The target is transcription elongation factor GreA from Olsenella.

Target sequence: MENVEPDVNIMSKASYKRLEERLAQLEDVERPKIVAEIQRAREHGDLSENSEYDAAREAQRQNESLISELRSQLANARIIEGNADAVSLDDEVELEDGAGERETITIVSTAEVDVLENRISNASPLGAALFNHSVGDTVSYVMPSGKRESVKIVSIKHRDQGDDRSL

Starting minibinder sequence: SKSRYKRLFFYVPYDDEEDKERAARILKKLEESDGEDDEEIMKEFLKFAKEVLKKEKKKEKKKQ

A model of the two together, with the target as the first chain:
Amino acid sequence: MENVEPDVNIMSKASYKRLEERLAQLEDVERPKIVAEIQRAREHGDLSENSEYDAAREAQRQNESLISELRSQLANARIIEGNADAVSLDDEVELEDGAGERETITIVSTAEVDVLENRISNASPLGAALFNHSVGDTVSYVMPSGKRESVKIVSIKHRDQGDDRSL
Amino acid sequence: SKSRYKRLFFYVPYDDEEDKERAARILKKLEESDGEDDEEIMKEFLKFAKEVLKKEKKKEKKKQ
Repeated sequence: MENVEPDVNIMSKASYKRLEERLAQLEDVERPKIVAEIQRAREHGDLSENSEYDAAREAQRQNESLISELRSQLANARIIEGNADAVSLDDEVELEDGAGERETITIVSTAEVDVLENRISNASPLGAALFNHSVGDTVSYVMPSGKRESVKIVSIKHRDQGDDRSL
Repeated sequence: SKSRYKRLFFYVPYDDEEDKERAARILKKLEESDGEDDEEIMKEFLKFAKEVLKKEKKKEKKKQ
């Protein structure tokens, strides 16, 4: 039986600010852009067979899902000084197993999960074990078979909003 | 490789005991395979993983 932990997201002030900036970009830039795309598509007439309209509506659904996830993460955030490198949403995490094999995964929202591209959410066994841990930590998780596995966090690369967006 | 394939089992957000048991059965098939069937076993797993992810997305919509 799985115990449910409270959704507390321990993060640095810098990580909190990065997530805030992503939320603002989605709300202030992407949302209005998508709304305009929907309105433009509606002005072309028949909505029942309008592929442009369908695509814009799908983009809207995805953007709103991301916004909701980010708002939840920020609402549950606890800023702790001196824990600047804890794994959080949008982080790229390099792992090393007991055999010395390395793998890089990215922590993403549920809407962005892609198993084959190593994009996982904090609801997965591995993602849950990594969240709120720092470089040098060894974390453990349980396989579906009941066996316990462990990995070491080698590095964390935070999303850099400044390089991808106007400052 | 089987090591890479086994890691994928940790990426899926299993929702209930039925899903965990199904994942365990597929994982057991992979562990017992001599390698020839690994790709077919992983196709089965990935189909299952899509079902689980679909359920997780549906649950997120209900919370809204």

Every structure and binding outcome here is a computational prediction, not an assay result.

## Mutant 1: positions 8, 24 and 46

Is there any binding penalty from L8Y, A24Y and L46F? In the starting binder, our first template, Leu8 rests on target Val115, Ala24 on target Pro144 and Leu46 on target Leu116.

None is predicted, and no bonus either, so the template stays. The larger residues keep those partners, and the tyrosines also reach target Leu116 and Ser145. Lost polar links to target Asp97 and Glu101 may offset these gains.

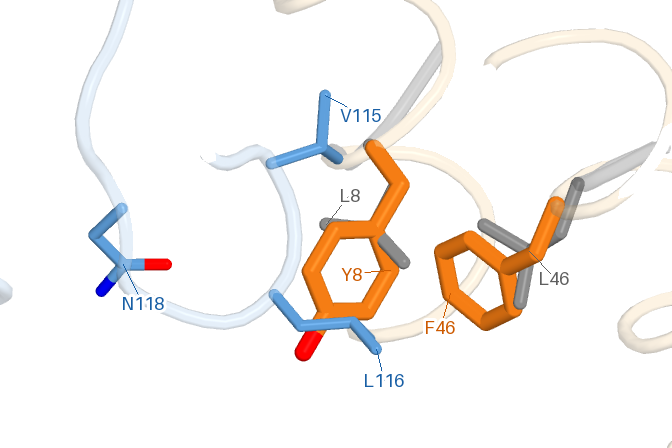
L8Y and L46F, with old side chains gray, new ones orange, and target Val115, Leu116 and Asn118 blue. These views use one predicted model apiece and draw its polar contacts as dashes; a bond that most other predictions lack is treated as absent in the text.

## Mutant 2: positions 23, 31 and 46

How will A23W, E31Q and L46M affect complex formation? Binder Ala23 touches target Pro144 and binder Leu46 touches target Leu116, while binder Glu31 has no regular partner.

Complex formation is predicted to be strongly disfavoured, and the swaps are dropped. No reliable bound arrangement emerges, so contacts cannot single out a cause.

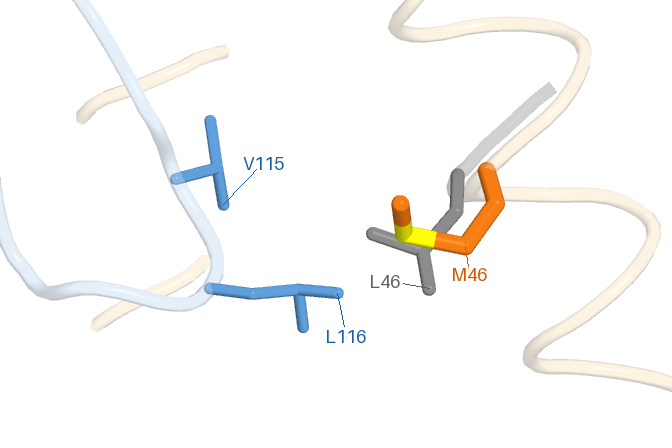
L46M near target Val115 and Leu116, with the mutant laid onto the template's pose.

## Mutant 3: position 7

Does R7L weaken or strengthen the association? Arg7, in the binder's first helix, forms salt bridges with target Asp97, Glu101 and Glu103.

It greatly weakens the predicted association and is discarded. The binder can no longer be placed with confidence. Leucine cannot pair with carboxylates, so the swap probably removes an electrostatic anchor.

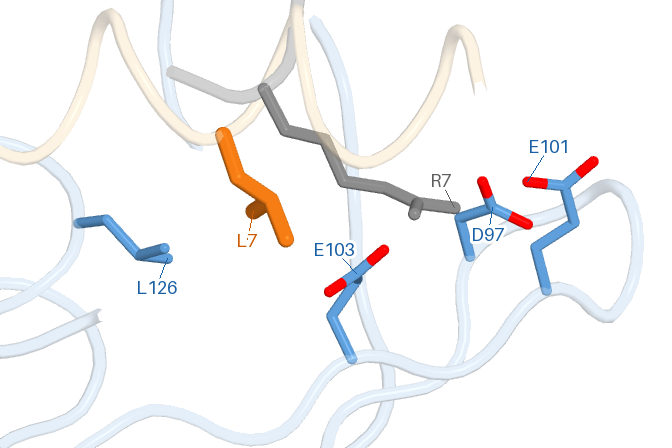
R7L beside target Asp97, Glu101, Glu103 and Leu126.

## Mutant 4: positions 8, 27 and 60

Would L8Q, L27A and E60S strengthen the binder's grip? Its Leu8 lies against target Val115, its Leu27 against target Met143, and its Glu60 near the similarly charged target Glu69.

No, the modelled grip weakens, and the template stays. Binder Gln8 and Ala27 only graze the target, and Ser60 makes no lasting contact. Lost hydrophobic packing may outweigh any relief from charge repulsion.

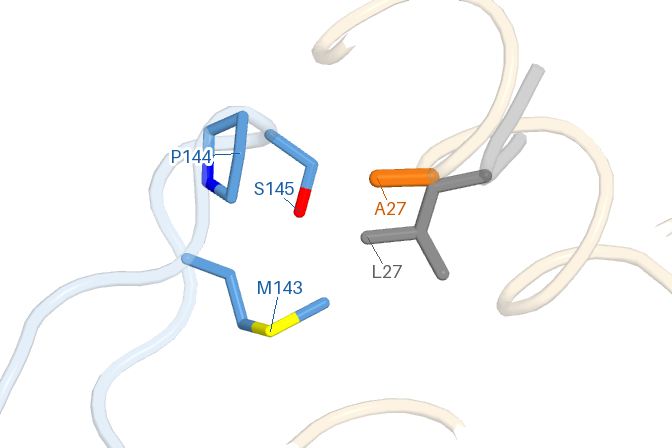
L27A beside target Met143, Pro144 and Ser145.

## Mutant 5: position 12

What happens to affinity with V12L? Val12, in the loop after the binder's first helix, lightly brushes target Val115, Ser124 and Pro125.

Predicted affinity falls, so valine stays. The mutant has no dependable pose to inspect, but the loop may need a compact, beta-branched residue here.

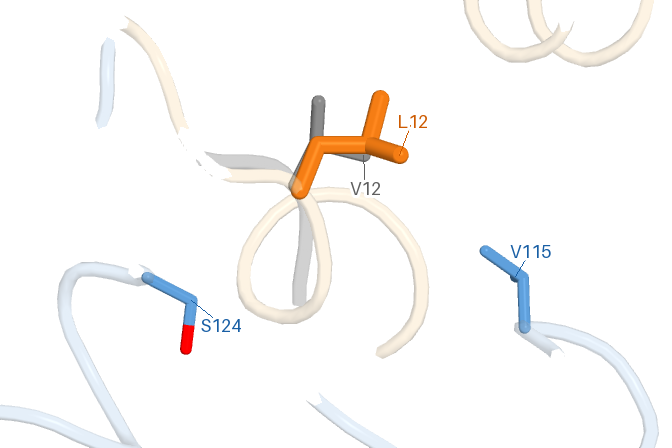
V12L beside target Val115 and Ser124.

## Mutant 6: position 3

Any binding penalty from S3R? Ser3, early in the binder's first helix, hydrogen-bonds to target Glu101.

None; a bonus is predicted, and this mutant becomes the template. Binder Arg3 trades that bond for a salt bridge with target Asp97, and binder Arg7 settles against target Glu103. A longer polar side chain may suit this acidic patch better than serine.

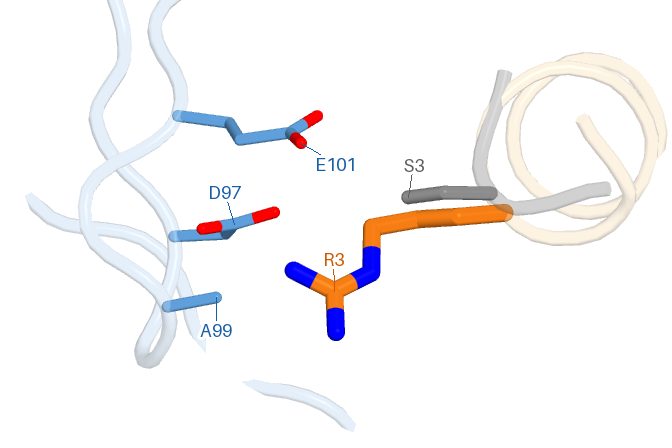
S3R beside target Asp97, Ala99 and Glu101.

## Mutant 7: position 6

What would you predict for complex formation with K6I? Lys6, in the binder's first helix, has no consistent target contact.

Complex formation is predicted to be disfavoured, so the template is unchanged. Binder Ile6 skims target Met143, and binder Tyr11 gains a hydrogen bond to target Asn118. These contacts do not explain the decline.

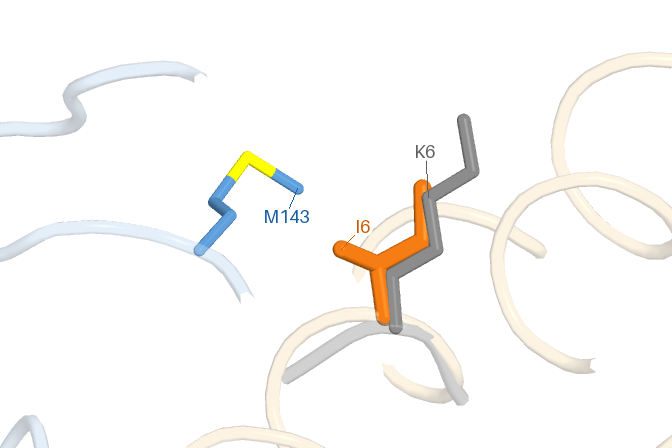
K6I beside target Met143.

## Mutant 8: positions 10, 13 and 23

Do F10M, P13Y and A23W weaken or strengthen the association? Binder Phe10 shares a backbone hydrogen bond with target Leu126 and contacts target Tyr141, Met143 and Glu149. Binder Pro13 and Ala23 touch target Ala123 and Pro144, respectively.

They weaken the computed association and are dropped. Binder Met10 touches target Leu126 and Tyr141 but lacks the backbone bond. The new Tyr13 hydrogen-bonds to target Ser121, and Trp23 rests on target Pro144. The missing backbone bond may matter, though no swap is isolated.

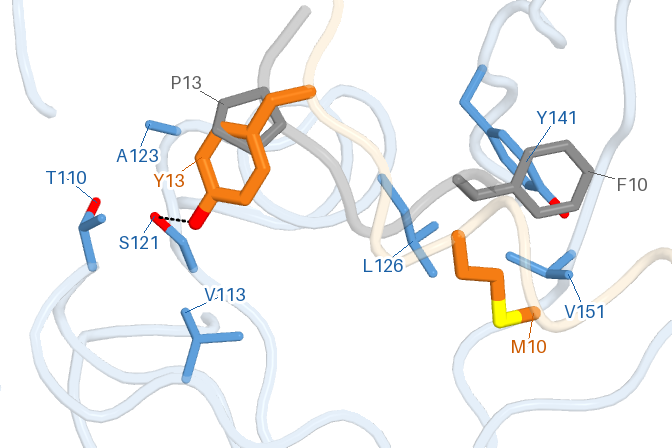
F10M and P13Y with target residues including Ser121, Ala123, Leu126 and Tyr141.

## Mutant 9: position 10

Would F10A strengthen the grip? It removes the ring of binder Phe10, the first-helix residue lying against target Tyr141, Met143 and Glu149.

Yes, predicted binding strengthens, making this the new template. Binder Ala10 keeps the backbone bond to target Leu126 and still touches target Tyr141. Binder Phe9 now meets target Pro144, and binder Tyr11 gains a hydrogen bond to target Glu103. A small side chain may let the helix seat better.

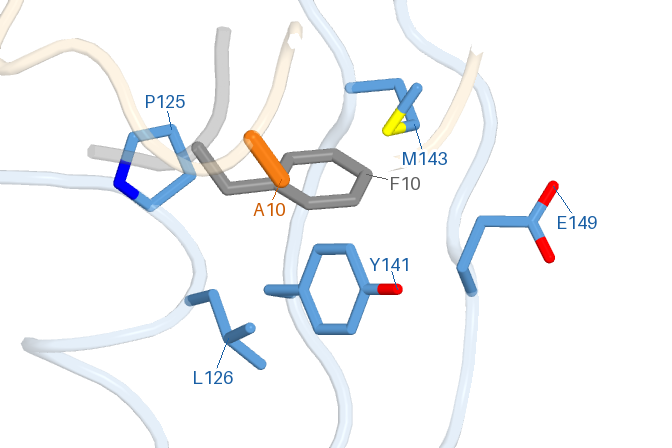
F10A beside target Pro125, Leu126, Tyr141, Met143 and Glu149.

## Mutant 10: position 3

What happens to affinity when R3Q is introduced? Binder Arg3 forms a salt bridge with target Asp97.

Computed affinity holds steady, and the template keeps arginine. Binder Gln3 only grazes target Asp97 and Glu149, while binder Arg7 adds packing against target Asp97. The salt bridge from position 3 therefore seems dispensable.

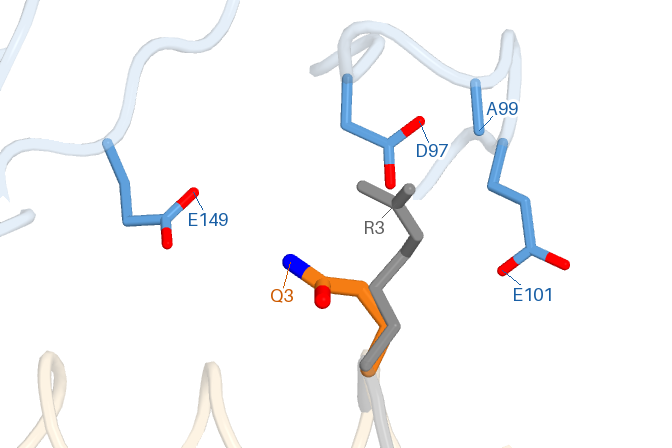
R3Q beside target Asp97, Ala99, Glu101 and Glu149.

## Mutant 11: position 64

Does Q64I carry a binding penalty? Gln64, the binder's C-terminal residue, has no stable target partner.

Neither penalty nor bonus is predicted, so glutamine stays. Binder Arg3 picks up contact with target Ala99, but the new Ile64 remains unengaged, probably explaining the indifference.

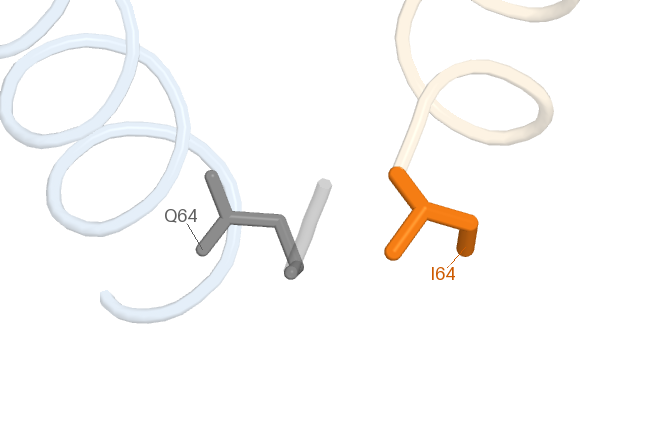
Q64I, with the old binder laid onto the new pose and no target residue close enough to draw.

## Mutant 12: positions 6, 8 and 53

How will K6I, L8M and L53I affect complex formation? Binder Lys6 now brushes target Met143, Leu8 rests on target Val115, and Leu53, in the binder's third helix, meets target Val113.

Complex formation is predicted to be favoured, and all three swaps enter the template. Each keeps its partner, while binder Ser1 gains a hydrogen bond to target Glu101, and binder Arg3 and Arg7 settle against target Ala99 and Leu126, respectively. Subtle repacking may be responsible. K6I alone hurt an earlier template, so its effect may be context-dependent or outweighed here.

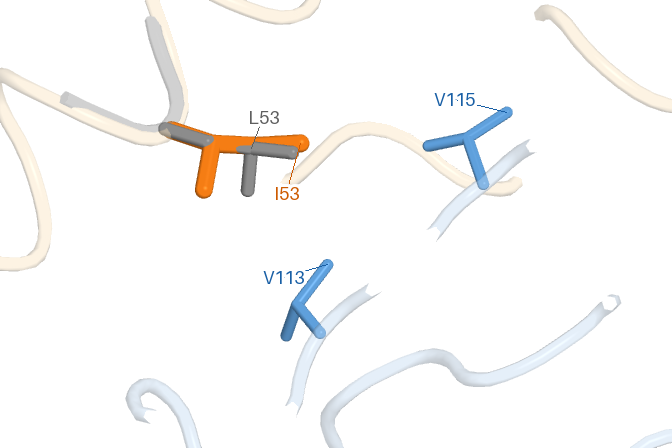
L53I beside target Val113 and Val115, with the old binder laid onto the new pose.

## Mutant 13: positions 13, 56 and 57

Do P13V, E56Q and K57S weaken or strengthen the association? Binder Pro13 touches target Ala123, Glu56 touches target Thr110, and Lys57 touches target Thr110 and Ala111.

They are predicted to do neither, and the template stands. Binder Val13 reaches target Ala123 and Ser124, while binder Gln56 and Ser57 disengage and binder Arg4 loses its salt bridge to target Glu103. Gains and losses may cancel.

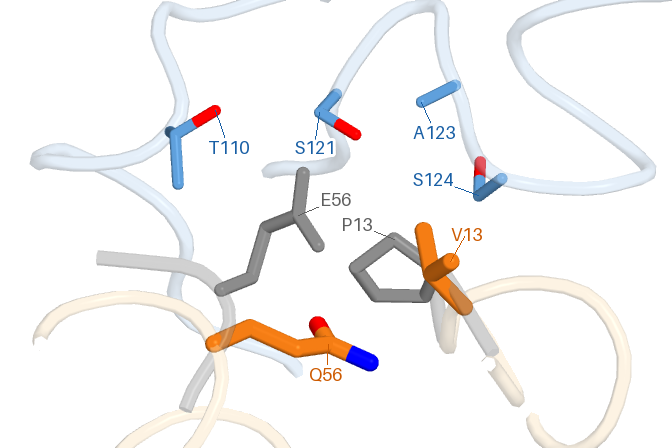
P13V and E56Q beside target Thr110, Ser121, Ala123 and Ser124.

## Mutant 14: position 11

Would Y11F tighten the grip? Binder Tyr11 hydrogen-bonds to target Glu103 and nestles among target Ile105, Val115, Asn118, Ile120 and Leu126.

No, modelled binding stays roughly where it was, and tyrosine remains. Phenylalanine loses the hydrogen bond but keeps the packing, suggesting that the ring matters more than the hydroxyl in this largely hydrophobic pocket.

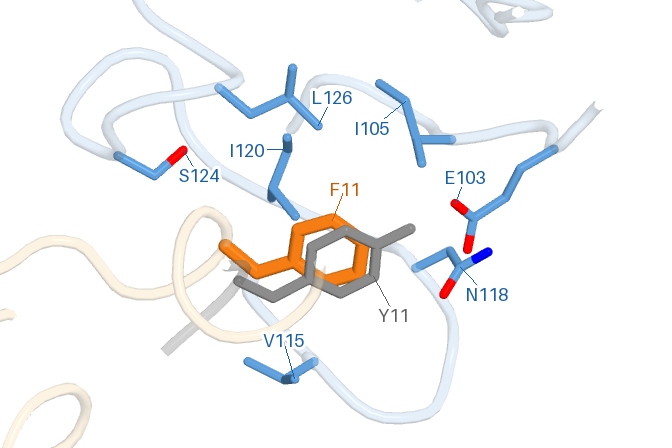
Y11F among target residues including Glu103, Ile105, Val115, Ile120 and Leu126.

## Mutant 15: position 12

What does V12M do to affinity? Binder Val12 makes only glancing contact with target Val115, Ser124 and Pro125.

Affinity is predicted to fall, so the swap is dropped. Binder Met12 presses on target Val115, and binder Met8 reaches target Leu116, yet extra contact brings no benefit. As with leucine, a longer side chain may disturb the loop.

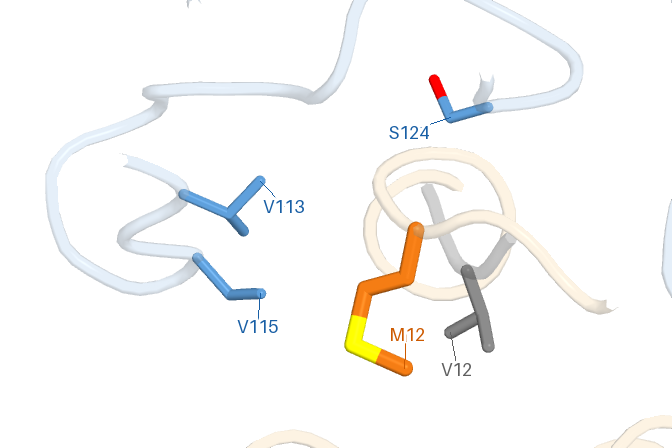
V12M beside target Val113, Val115 and Ser124.

## Mutant 16: position 57

Any binding penalty from K57A? Lys57, in the binder's third helix, lies against target Thr110 and Ala111.

None is expected, and no bonus, so lysine stays. Binder Ala57 scarcely reaches target Thr110, and packing shifts elsewhere. The lysine's contacts probably contribute little.

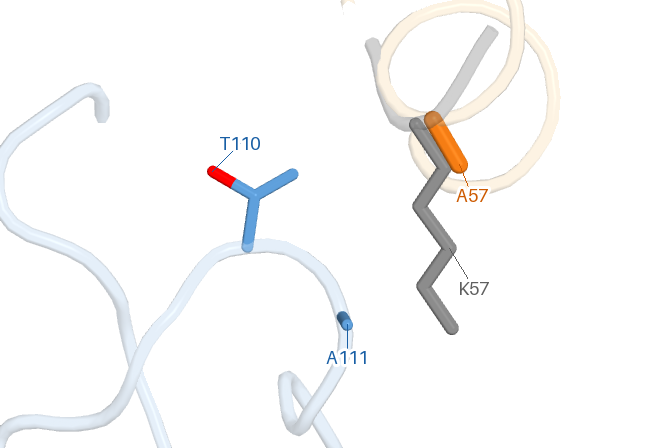
K57A beside target Thr110 and Ala111.

## Mutant 17: positions 1, 11 and 56

What do you predict for complex formation with S1N, Y11F and E56F? Binder Ser1 and Tyr11 hydrogen-bond to target Glu101 and Glu103, respectively, and binder Glu56 touches target Thr110.

Complex formation is predicted to be essentially unaffected, and the template stays. Binder Asn1 disengages, Phe11 keeps only its pocket packing, and Phe56 spreads over target Thr110, Val113, Ser121 and Ala123. The added surface may be worth little, or merely offset the lost bonds.

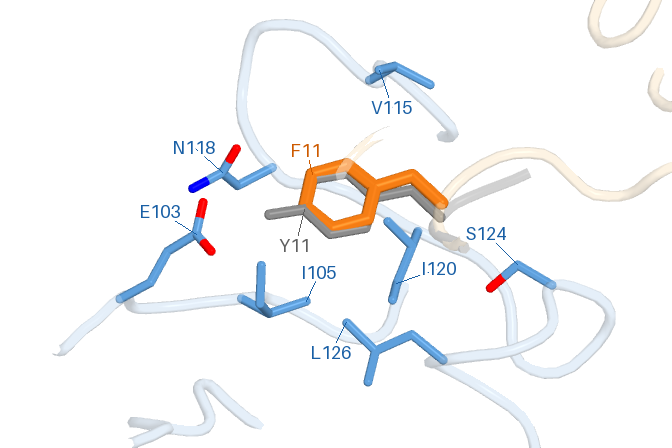
Y11F with target residues including Glu103, Ile105, Asn118 and Leu126.

## Mutant 18: position 20

Does K20I weaken or strengthen the association? Lys20, in the binder's second helix, just brushes target Pro144.

It does neither in the prediction and is not kept. Binder Ile20 sits more fully against target Pro144, but that contact appears to add little.

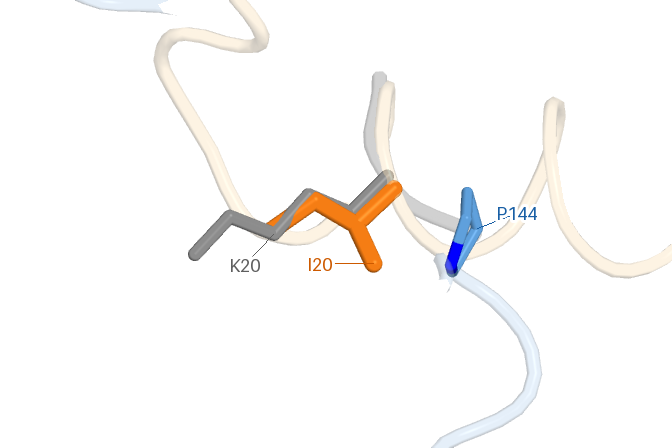
K20I beside target Pro144.

## Mutant 19: position 63

Would K63A strengthen the grip? Lys63, at the end of the binder's third helix, has no persistent target contact.

No, predicted binding hardly moves, and the template stands. Binder Ala63 also lacks a partner, which likely explains the result, although binder Ser1 loses its hydrogen bond to target Glu101.

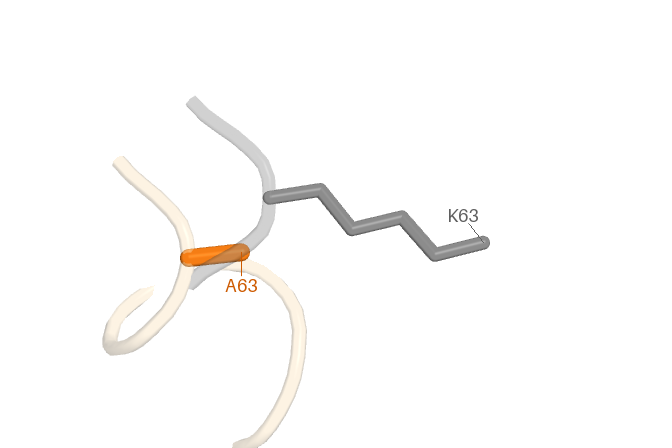
K63A, with no target residue near enough to draw.

## What the predictions favour

The best design is mutant 12, which carries S3R, K6I, L8M, F10A and L53I. Its interface is modelled with confidence, and it is predicted to bind far better than the starting design.

Final sequence: SKRRYIRMFAYVPYDDEEDKERAARILKKLEESDGEDDEEIMKEFLKFAKEVIKKEKKKEKKKQ

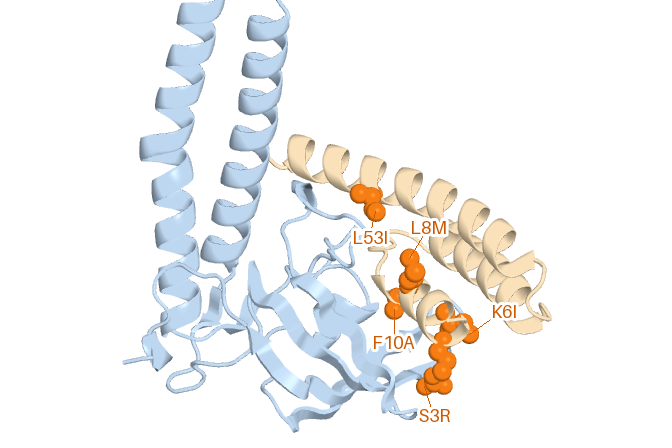
The final complex, with the target pale blue, the binder pale orange and side chains that differ from the start as orange spheres.

The predictions favour a binder anchored by its first helix. Binder Arg7 appears central, facing the target's acidic Asp97 and Glu103, with binder Arg4 alongside and a long polar residue, arginine or glutamine, at position 3. Binder position 10 does best with alanine, its backbone bonded to target Leu126. Position 11 accepts tyrosine or phenylalanine in the pocket around target Ile105, Ile120 and Leu126.

Hydrophobic side chains at binder positions 8, 27, 46 and 53 cover target Val115, Met143, Leu116 and Val113, respectively, though their separate contributions are untested. Binder positions 20, 57, 63 and 64 tolerate the swaps tried. The predictions argue against replacing binder Arg7 with a hydrophobic residue, lengthening binder Val12, or thinning the packing at positions 8 and 27 together.